# Antibody replacements against an SCP2 domain-containing protein

The target is an SCP2 domain-containing protein from Nematocera: MALKSDPVFERIAKRLESIDPANRQVQQIYKFRIQQNGKVVKTWVLDLKAVKLTESDGPAEATLTMEDDIMFALGTGAMPAKEALAQDKLDVEGQVELIFLLEPFIASLKK

The starting antibody Fv, numbered sequentially along its heavy (H:) and light (L:) chains, is: VH: QVQLQQWGAGLLKPSETLSLTCAVYGGSSRDVSWSWIRQPPGKGLEWIGEIYDSGYTIYNPSLKSRVTMSVDTSKNQFSLKVSSVTAADTAVYFCARFNLRRSALDVWGKGTTVTVSS VL: QSVLTQPPSASGTPGQRVSISCSGSSSNIGANFVWWYQQLPGTAPKLLIFLDNKRPSGVPDRFSGSKSGTSASLAISGLRSEDEADYYCAADDDSTGAVVFGTGTKVTVL

Predicted starting complex, target first:
Amino acid sequence: MALKSDPVFERIAKRLESIDPANRQVQQIYKFRIQQNGKVVKTWVLDLKAVKLTESDGPAEATLTMEDDIMFALGTGAMPAKEALAQDKLDVEGQVELIFLLEPFIASLKK
Amino acid sequence: QVQLQQWGAGLLKPSETLSLTCAVYGGSSRDVSWSWIRQPPGKGLEWIGEIYDSGYTIYNPSLKSRVTMSVDTSKNQFSLKVSSVTAADTAVYFCARFNLRRSALDVWGKGTTVTVSS
Amino acid sequence: QSVLTQPPSASGTPGQRVSISCSGSSSNIGANFVWWYQQLPGTAPKLLIFLDNKRPSGVPDRFSGSKSGTSASLAISGLRSEDEADYYCAADDDSTGAVVFGTGTKVTVL
């Protein structure tokens, strides 16, 4: 099933192809659990240590759970992570500060 | 429910290093960070920086070159150092909790008066 | 750096409504939630309002907040003598990554 957030992950995958592994700013593993109507329908692992993105349910240092339209808003910069947290639209398991380290990487996708 | 108690030396000479510590009592640390704020006599509030339990920090750019924060999670404490102090660093220094779900500094210590002599 | 601008003072008689403005920019109030503090003389700030308009438990409902564009406002209805204090607004500033505070407003109860 095609999700509104799928293009965000396609842009991430493309951006990873151009990353210089020796010059990475973020070396963390993130899991994204994408929901529709409260049910997880797709899970992504963004492994910035190995510089790859997979559709899988693997381990991560921060696990982010949100609705599909919220993931789209986060990935396009329309909603900051701080706002999503404050409005209870984003749940983070693990080290919550890791989502702030990821924001510059996400912002770079627009270029 | 959450309480912050702070301590440190209150009188310094120019060029010395200010060192303050804040202890956290009575609460969970989920979705929070720990901050230092200062208030010069008769003036407003200036945010110094914040630290997470992981050691991740963000500093006010105007102070970044002189400021170091640290956390000791085994003691539930976090600390501030300000190097090379001058009279401009004279202020009441507060520790505080930033609550990510409220997007606000929601719990404050009582303050420590720091005076830098001439 | 950036500061949020407040009037230096405001006053009223008991029972009146007092409003305090807070003016910022697109990088702070325009992009982020506003919170407000009361600071009694010689004490630490106390959180009054968060997420633009919400009150913590224990804060009377006569304190209310609002936000429009790059400006915010704190209102105190039913003014009481114990409301005589300094009041500060605050927000994150995206351009610096820092918290910025308002210049402060001294409220006097006449």

Nothing here is measured: all structures and effects on binding are computed predictions.

## Heavy-chain contacts and the light-chain periphery

H:Arg30 forms a salt bridge with target Asp91 and hydrogen-bonds to the backbone of target Val92, while H:Tyr52 rests on target Val96 and Glu97. Do H:R30Y and H:Y52W together make a weaker binder?

Yes, a far weaker one is predicted, so the starting design remains the incumbent, the best so far. No reliable pose emerges. Losing the charge pair, crowding in a larger ring, or both could explain this.

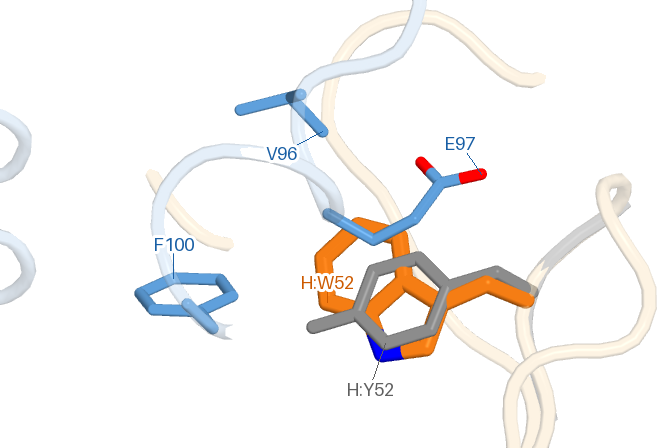
H:Y52W is overlaid on the earlier pose near target Val96, Glu97 and Phe100, with the old side chain gray, the new one orange and target residues blue. Dashes in these pictures mark polar contacts in a single prediction; some don't hold up in repeat predictions, and the text doesn't count them.

Neither L:Asp52 nor L:Gly97 touches the target steadily. Do L:D52N and L:G97D improve complementarity?

Predicted binding does improve, and both replacements enter the incumbent. They move a negative charge from CDR-L2 to CDR-L3, but neither new residue makes a steady contact that would explain the gain.

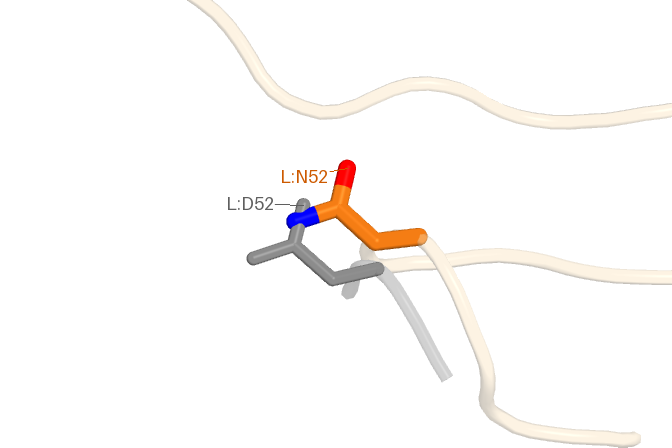
L:D52N is shown with no target residue close enough to draw.

H:Arg101 lies against target Leu85, hydrogen-bonds to the target backbone at Leu85 and Leu90, and pairs with target Asp88. H:Tyr52 covers target Val96 and Glu97. Is a variant with H:Y52K and H:R101F expected to keep, gain or lose binding?

It is expected to lose a great deal, and its placement becomes uncertain. Phenylalanine cannot supply arginine's polar bonds and lysine lacks tyrosine's flat face, so either may be responsible.

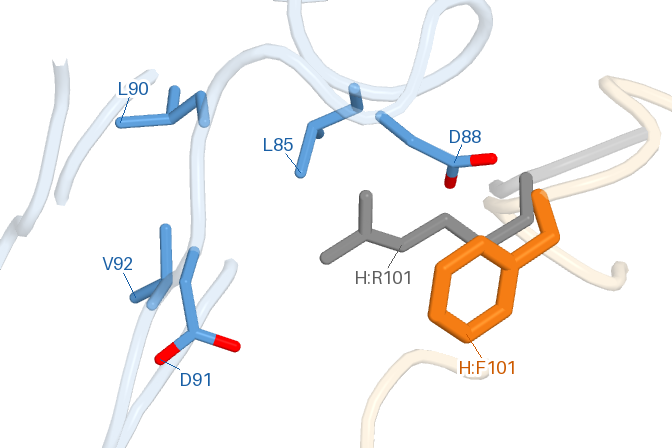
H:R101F is overlaid on the earlier pose near target Leu85, Asp88 and Leu90.

## Around target Ala86 and Val96

L:Asn32 grazes target Lys82, and L:Leu51 sits against target Ala86. Do L:N32W and L:L51Y make the antibody bind better?

No, modelled binding is much worse, with no dependable arrangement of the complex. Two bulky rings may be more than the space beside this target helix allows.

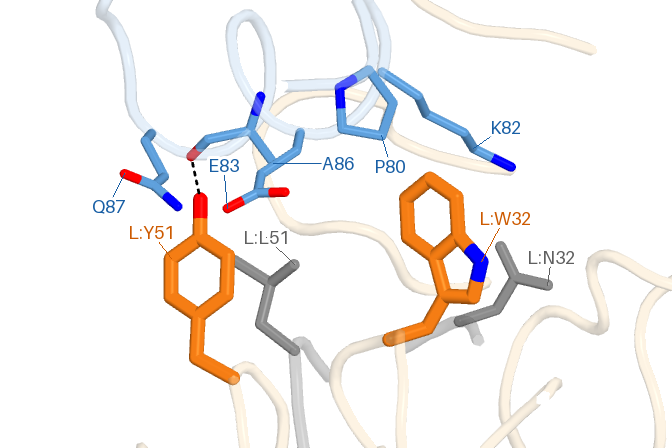
L:L51Y and L:N32W appear with target Lys82, Glu83 and Ala86.

Would a variant with H:Y52K and L:L51W, replacing the tyrosine on target Val96 and Glu97 and the leucine on target Ala86, outcompete the incumbent?

No, it is predicted to lose by a wide margin, and it finds no convincing pose. Both replacements plausibly disturb packing, but this step cannot separate them.

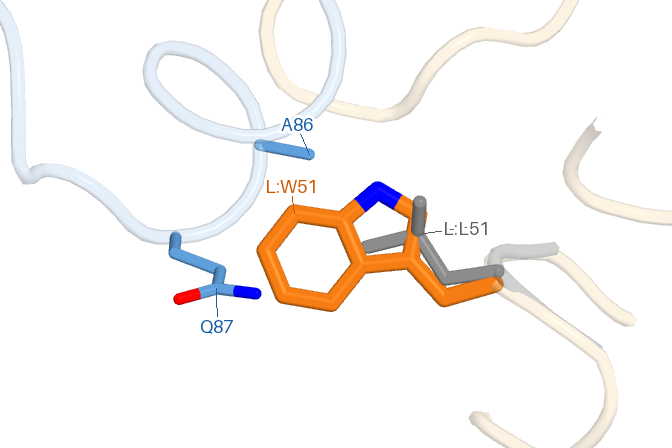
L:L51W is overlaid on the earlier pose beside target Ala86 and Gln87.

H:Asp31 brushes target Val92 and Val96, while L:Phe33 leans on target Glu83 and Ala86. Do H:D31G and L:F33L weaken the binder?

Yes, the prediction is much weaker binding, without a trustworthy pose. Leucine may cover the helix less well than a ring does, or glycine may loosen CDR-H1.

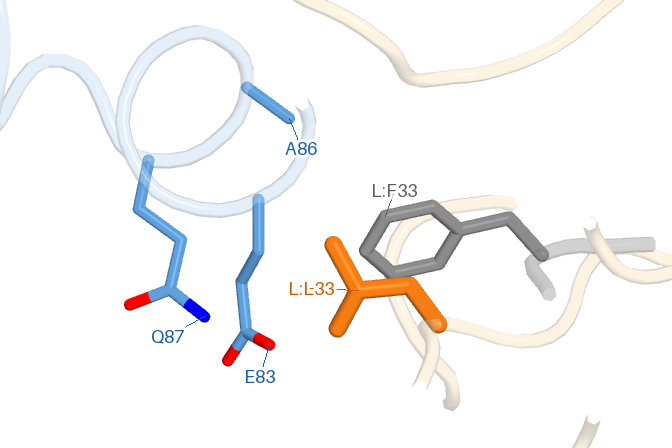
L:F33L appears with target Glu83, Ala86 and Gln87.

Do H:Y52L and L:L51R improve complementarity where tyrosine meets target Val96 and Glu97 and leucine meets target Ala86?

No, computed binding worsens sharply, and the new contacts cannot be assigned. Leucine may be a poor substitute for the ring, and arginine brings a charge to a nonpolar contact.

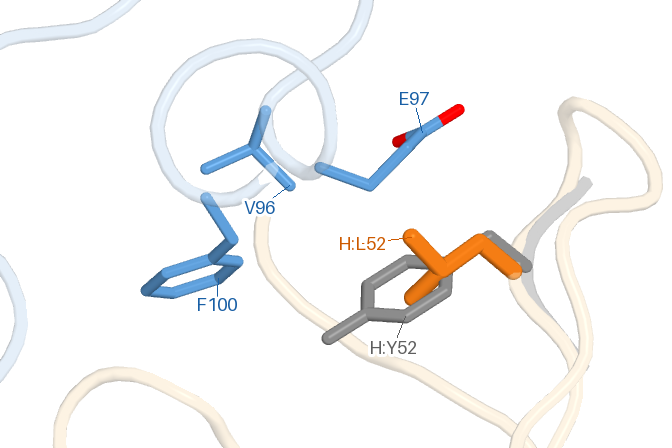
H:Y52L is overlaid on the earlier pose near target Val96, Glu97 and Phe100.

## The charged contacts of CDR-H3 and CDR-L3

H:R101Y alone replaces the arginine that engages target Leu85, Asp88 and Leu90. Should the variant keep, gain or lose binding?

It is predicted to lose heavily, and no clear pose remains. This step isolates the position: tyrosine probably cannot reproduce the way one guanidinium group serves both a carboxylate and two backbone carbonyls.

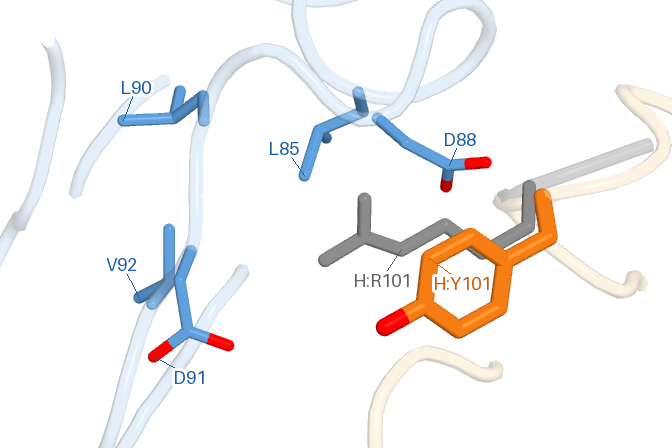
H:R101Y is overlaid on the earlier pose near target Leu85, Asp88 and Leu90.

H:Arg101 holds that same network, and L:Asp92 forms a salt bridge with target Lys82. Do H:R101S and L:D92T give better binding?

No, predicted binding falls steeply, and the antibody cannot be placed with confidence. The likely cost is trading two salt-bridging residues for short, neutral ones, though the share due to L:D92T is unknown.

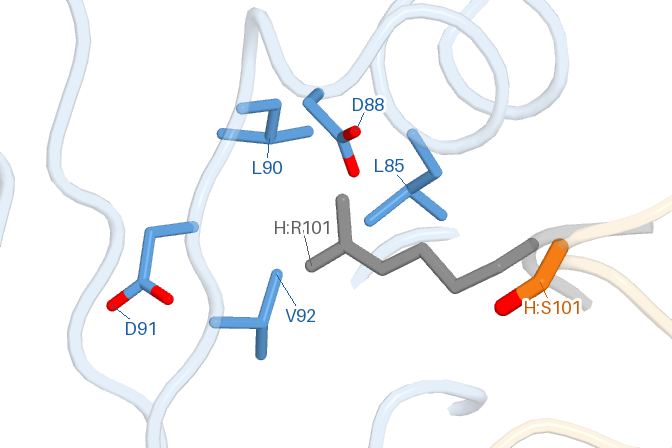
H:R101S appears with target Leu85, Asp88 and Leu90.

## CDR-L1 and CDR-H2

L:Ala31 has no lasting contact with the target. Would the L:A31G variant outcompete the incumbent?

Plausibly not: they are evenly matched in the prediction, and the incumbent stays. Glycine makes no lasting contact either, suggesting that the methyl group matters little.

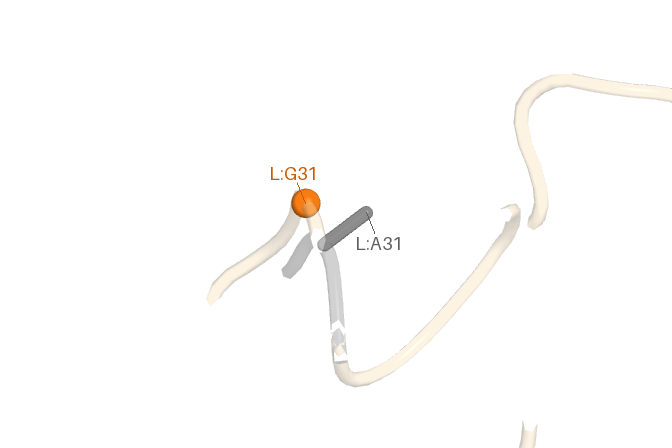
L:A31G is shown with no target residue within drawing range.

H:Tyr52 lies on target Val96 and Glu97, and H:Ser54 hydrogen-bonds to that glutamate. Do H:Y52R and H:S54Q make a weaker binder?

Yes, far weaker as modelled, with the pose unresolved. Although arginine could in principle pair with the glutamate, lost ring packing or glutamine's extra length may outweigh that attraction.

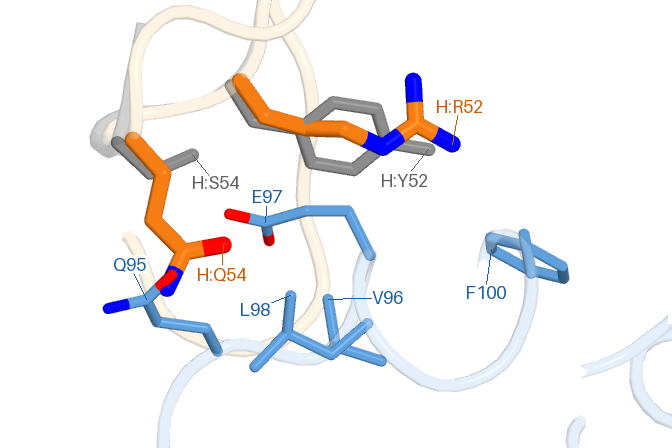
H:Y52R and H:S54Q are overlaid on the earlier pose near target Gln95, Val96 and Glu97.

With H:Tyr52 against target Val96 and Glu97, and L:Asn32 just reaching target Lys82, do H:Y52F and L:N32H improve complementarity?

No, predicted binding worsens. H:Phe52 retains both packing contacts and adds target Phe100, while L:His32 has no steady partner. A ring of similar size seems to preserve the pose, and the cost could come from the missing hydroxyl or from the histidine.

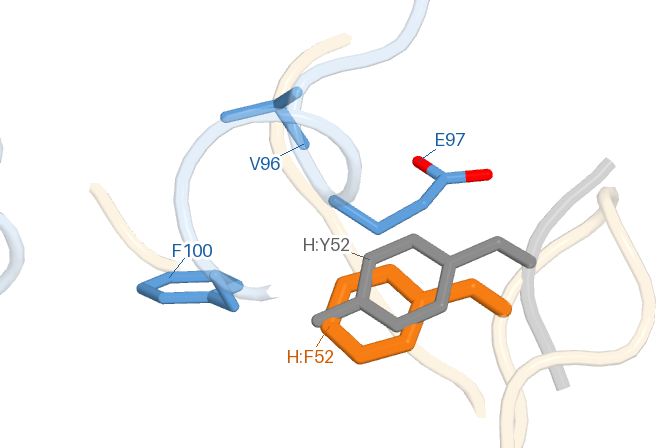
H:Y52F appears with target Val96, Glu97 and Phe100.

H:Asp53 makes no stable target contact, and L:Asn32 only skims target Lys82. Is a variant with H:D53P and L:N32D expected to keep, gain or lose binding?

It is expected to gain, and both replacements are carried forward. L:Asp32 forms a salt bridge with target Lys82, a plausible benefit of adding charge without bulk. H:Pro53 has no stable contact but might help by stiffening its loop, so neither earns sole credit.

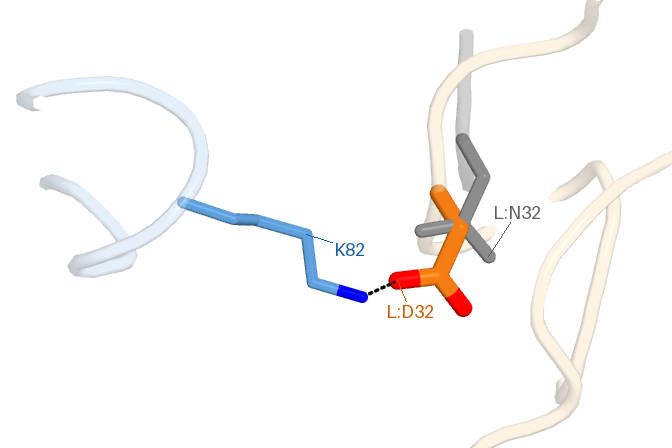
L:N32D appears with target Lys82.

## The heavy-chain loops

H:Asp31 lightly touches target Val92 and Val96, and H:Arg101 bonds to target Leu85, Asp88 and Leu90. Do H:D31G and H:R101H make the antibody bind better?

No, it is predicted to bind far worse. H:His101 keeps the packing and backbone bond at target Leu85, but loses target Leu90 and trades the salt bridge to target Asp88 for a hydrogen bond. H:Gly31 has no steady contact. Histidine's shorter reach and mostly neutral ring are likely causes, although glycine may contribute.

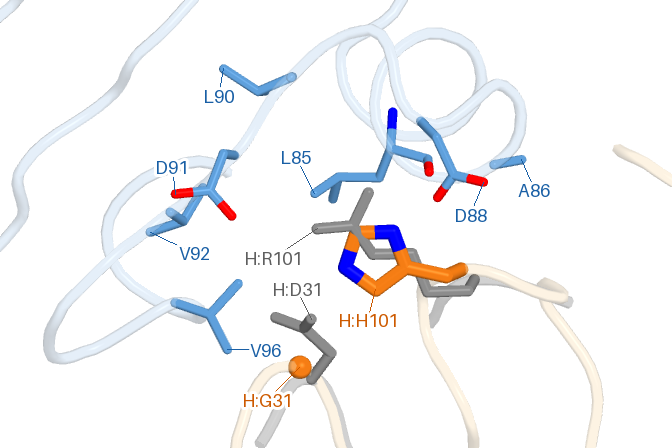
H:R101H and H:D31G appear with target Leu85, Asp88, Leu90, Val92 and Val96.

Would H:Y52I alone, replacing the ring on target Val96 and Glu97, let the variant outcompete the incumbent?

No, it is predicted to fall far behind, with no credible pose. Hydrophobicity alone appears insufficient here: the target helix probably suits a flat ring better than a branched chain.

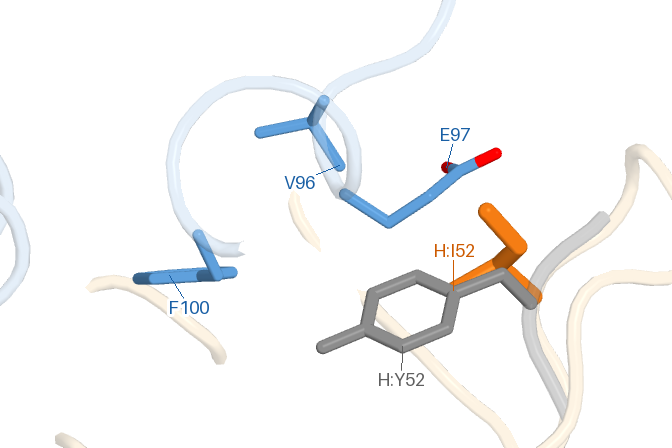
H:Y52I is overlaid on the earlier pose near target Val96, Glu97 and Phe100.

H:Phe98, in CDR-H3, has no persistent target contact. Does H:F98K make a weaker binder?

No, it is in fact predicted to be stronger, and the variant becomes the incumbent. H:Lys98 also lacks a persistent partner, so contacts do not explain the gain. An indirect effect on loop shape is possible.

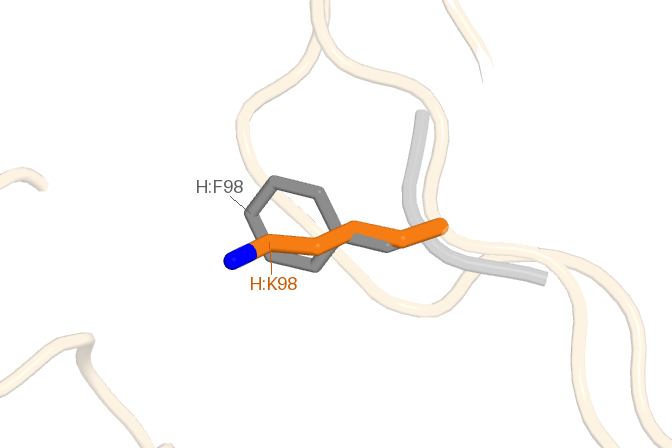
H:F98K is shown with no target residue near enough to draw.

## The whole interface

The best design carries L:D52N, L:G97D, H:D53P, L:N32D and H:F98K. Its interface is modelled with confidence, and its predicted binding is far better than that of the starting design.

Its sequence is: VH: QVQLQQWGAGLLKPSETLSLTCAVYGGSSRDVSWSWIRQPPGKGLEWIGEIYPSGYTIYNPSLKSRVTMSVDTSKNQFSLKVSSVTAADTAVYFCARKNLRRSALDVWGKGTTVTVSS VL: QSVLTQPPSASGTPGQRVSISCSGSSSNIGADFVWWYQQLPGTAPKLLIFLNNKRPSGVPDRFSGSKSGTSASLAISGLRSEDEADYYCAADDDSTDAVVFGTGTKVTVL

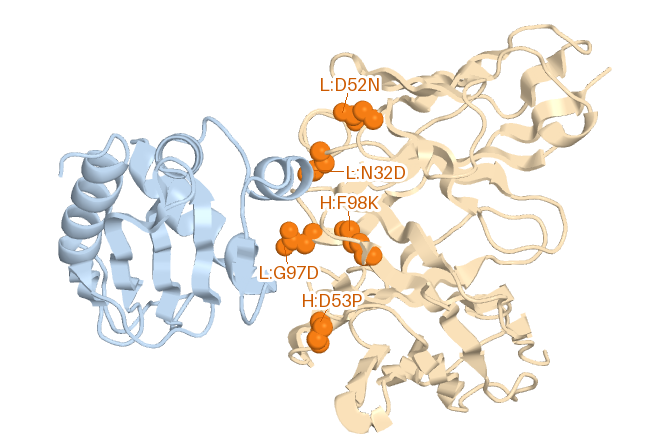
The final complex shows the target in pale blue, the binder in pale orange and the side chains that differ from the start as orange spheres.

The predictions favor keeping H:Arg101, whose long, charged side chain engages target Leu85, Asp88 and Leu90, and H:Tyr52, whose ring covers target Val96 and Glu97. They also favor acidic side chains around target Lys82, which pairs with L:Asp32, L:Asp92 and L:Asp94 in the final model.

The supporting contacts are less certain, because none is tested alone. H:Arg30 offers a positive charge to target Asp91, and H:Ser54 a small hydrogen-bond donor to target Glu97. Aromatic or aliphatic packing comes from H:Tyr56 on target Glu97 and Leu101, H:Leu100 on target Val96, and L:Phe33 and L:Leu51 around target Ala86.

The predictions disfavor neutral substitutes for H:Arg101, non-aromatic substitutes for H:Tyr52 and, more tentatively, bulkier residues at L:Leu51. Every predicted gain comes from keeping the established contacts and changing positions that previously touched the target little or not at all.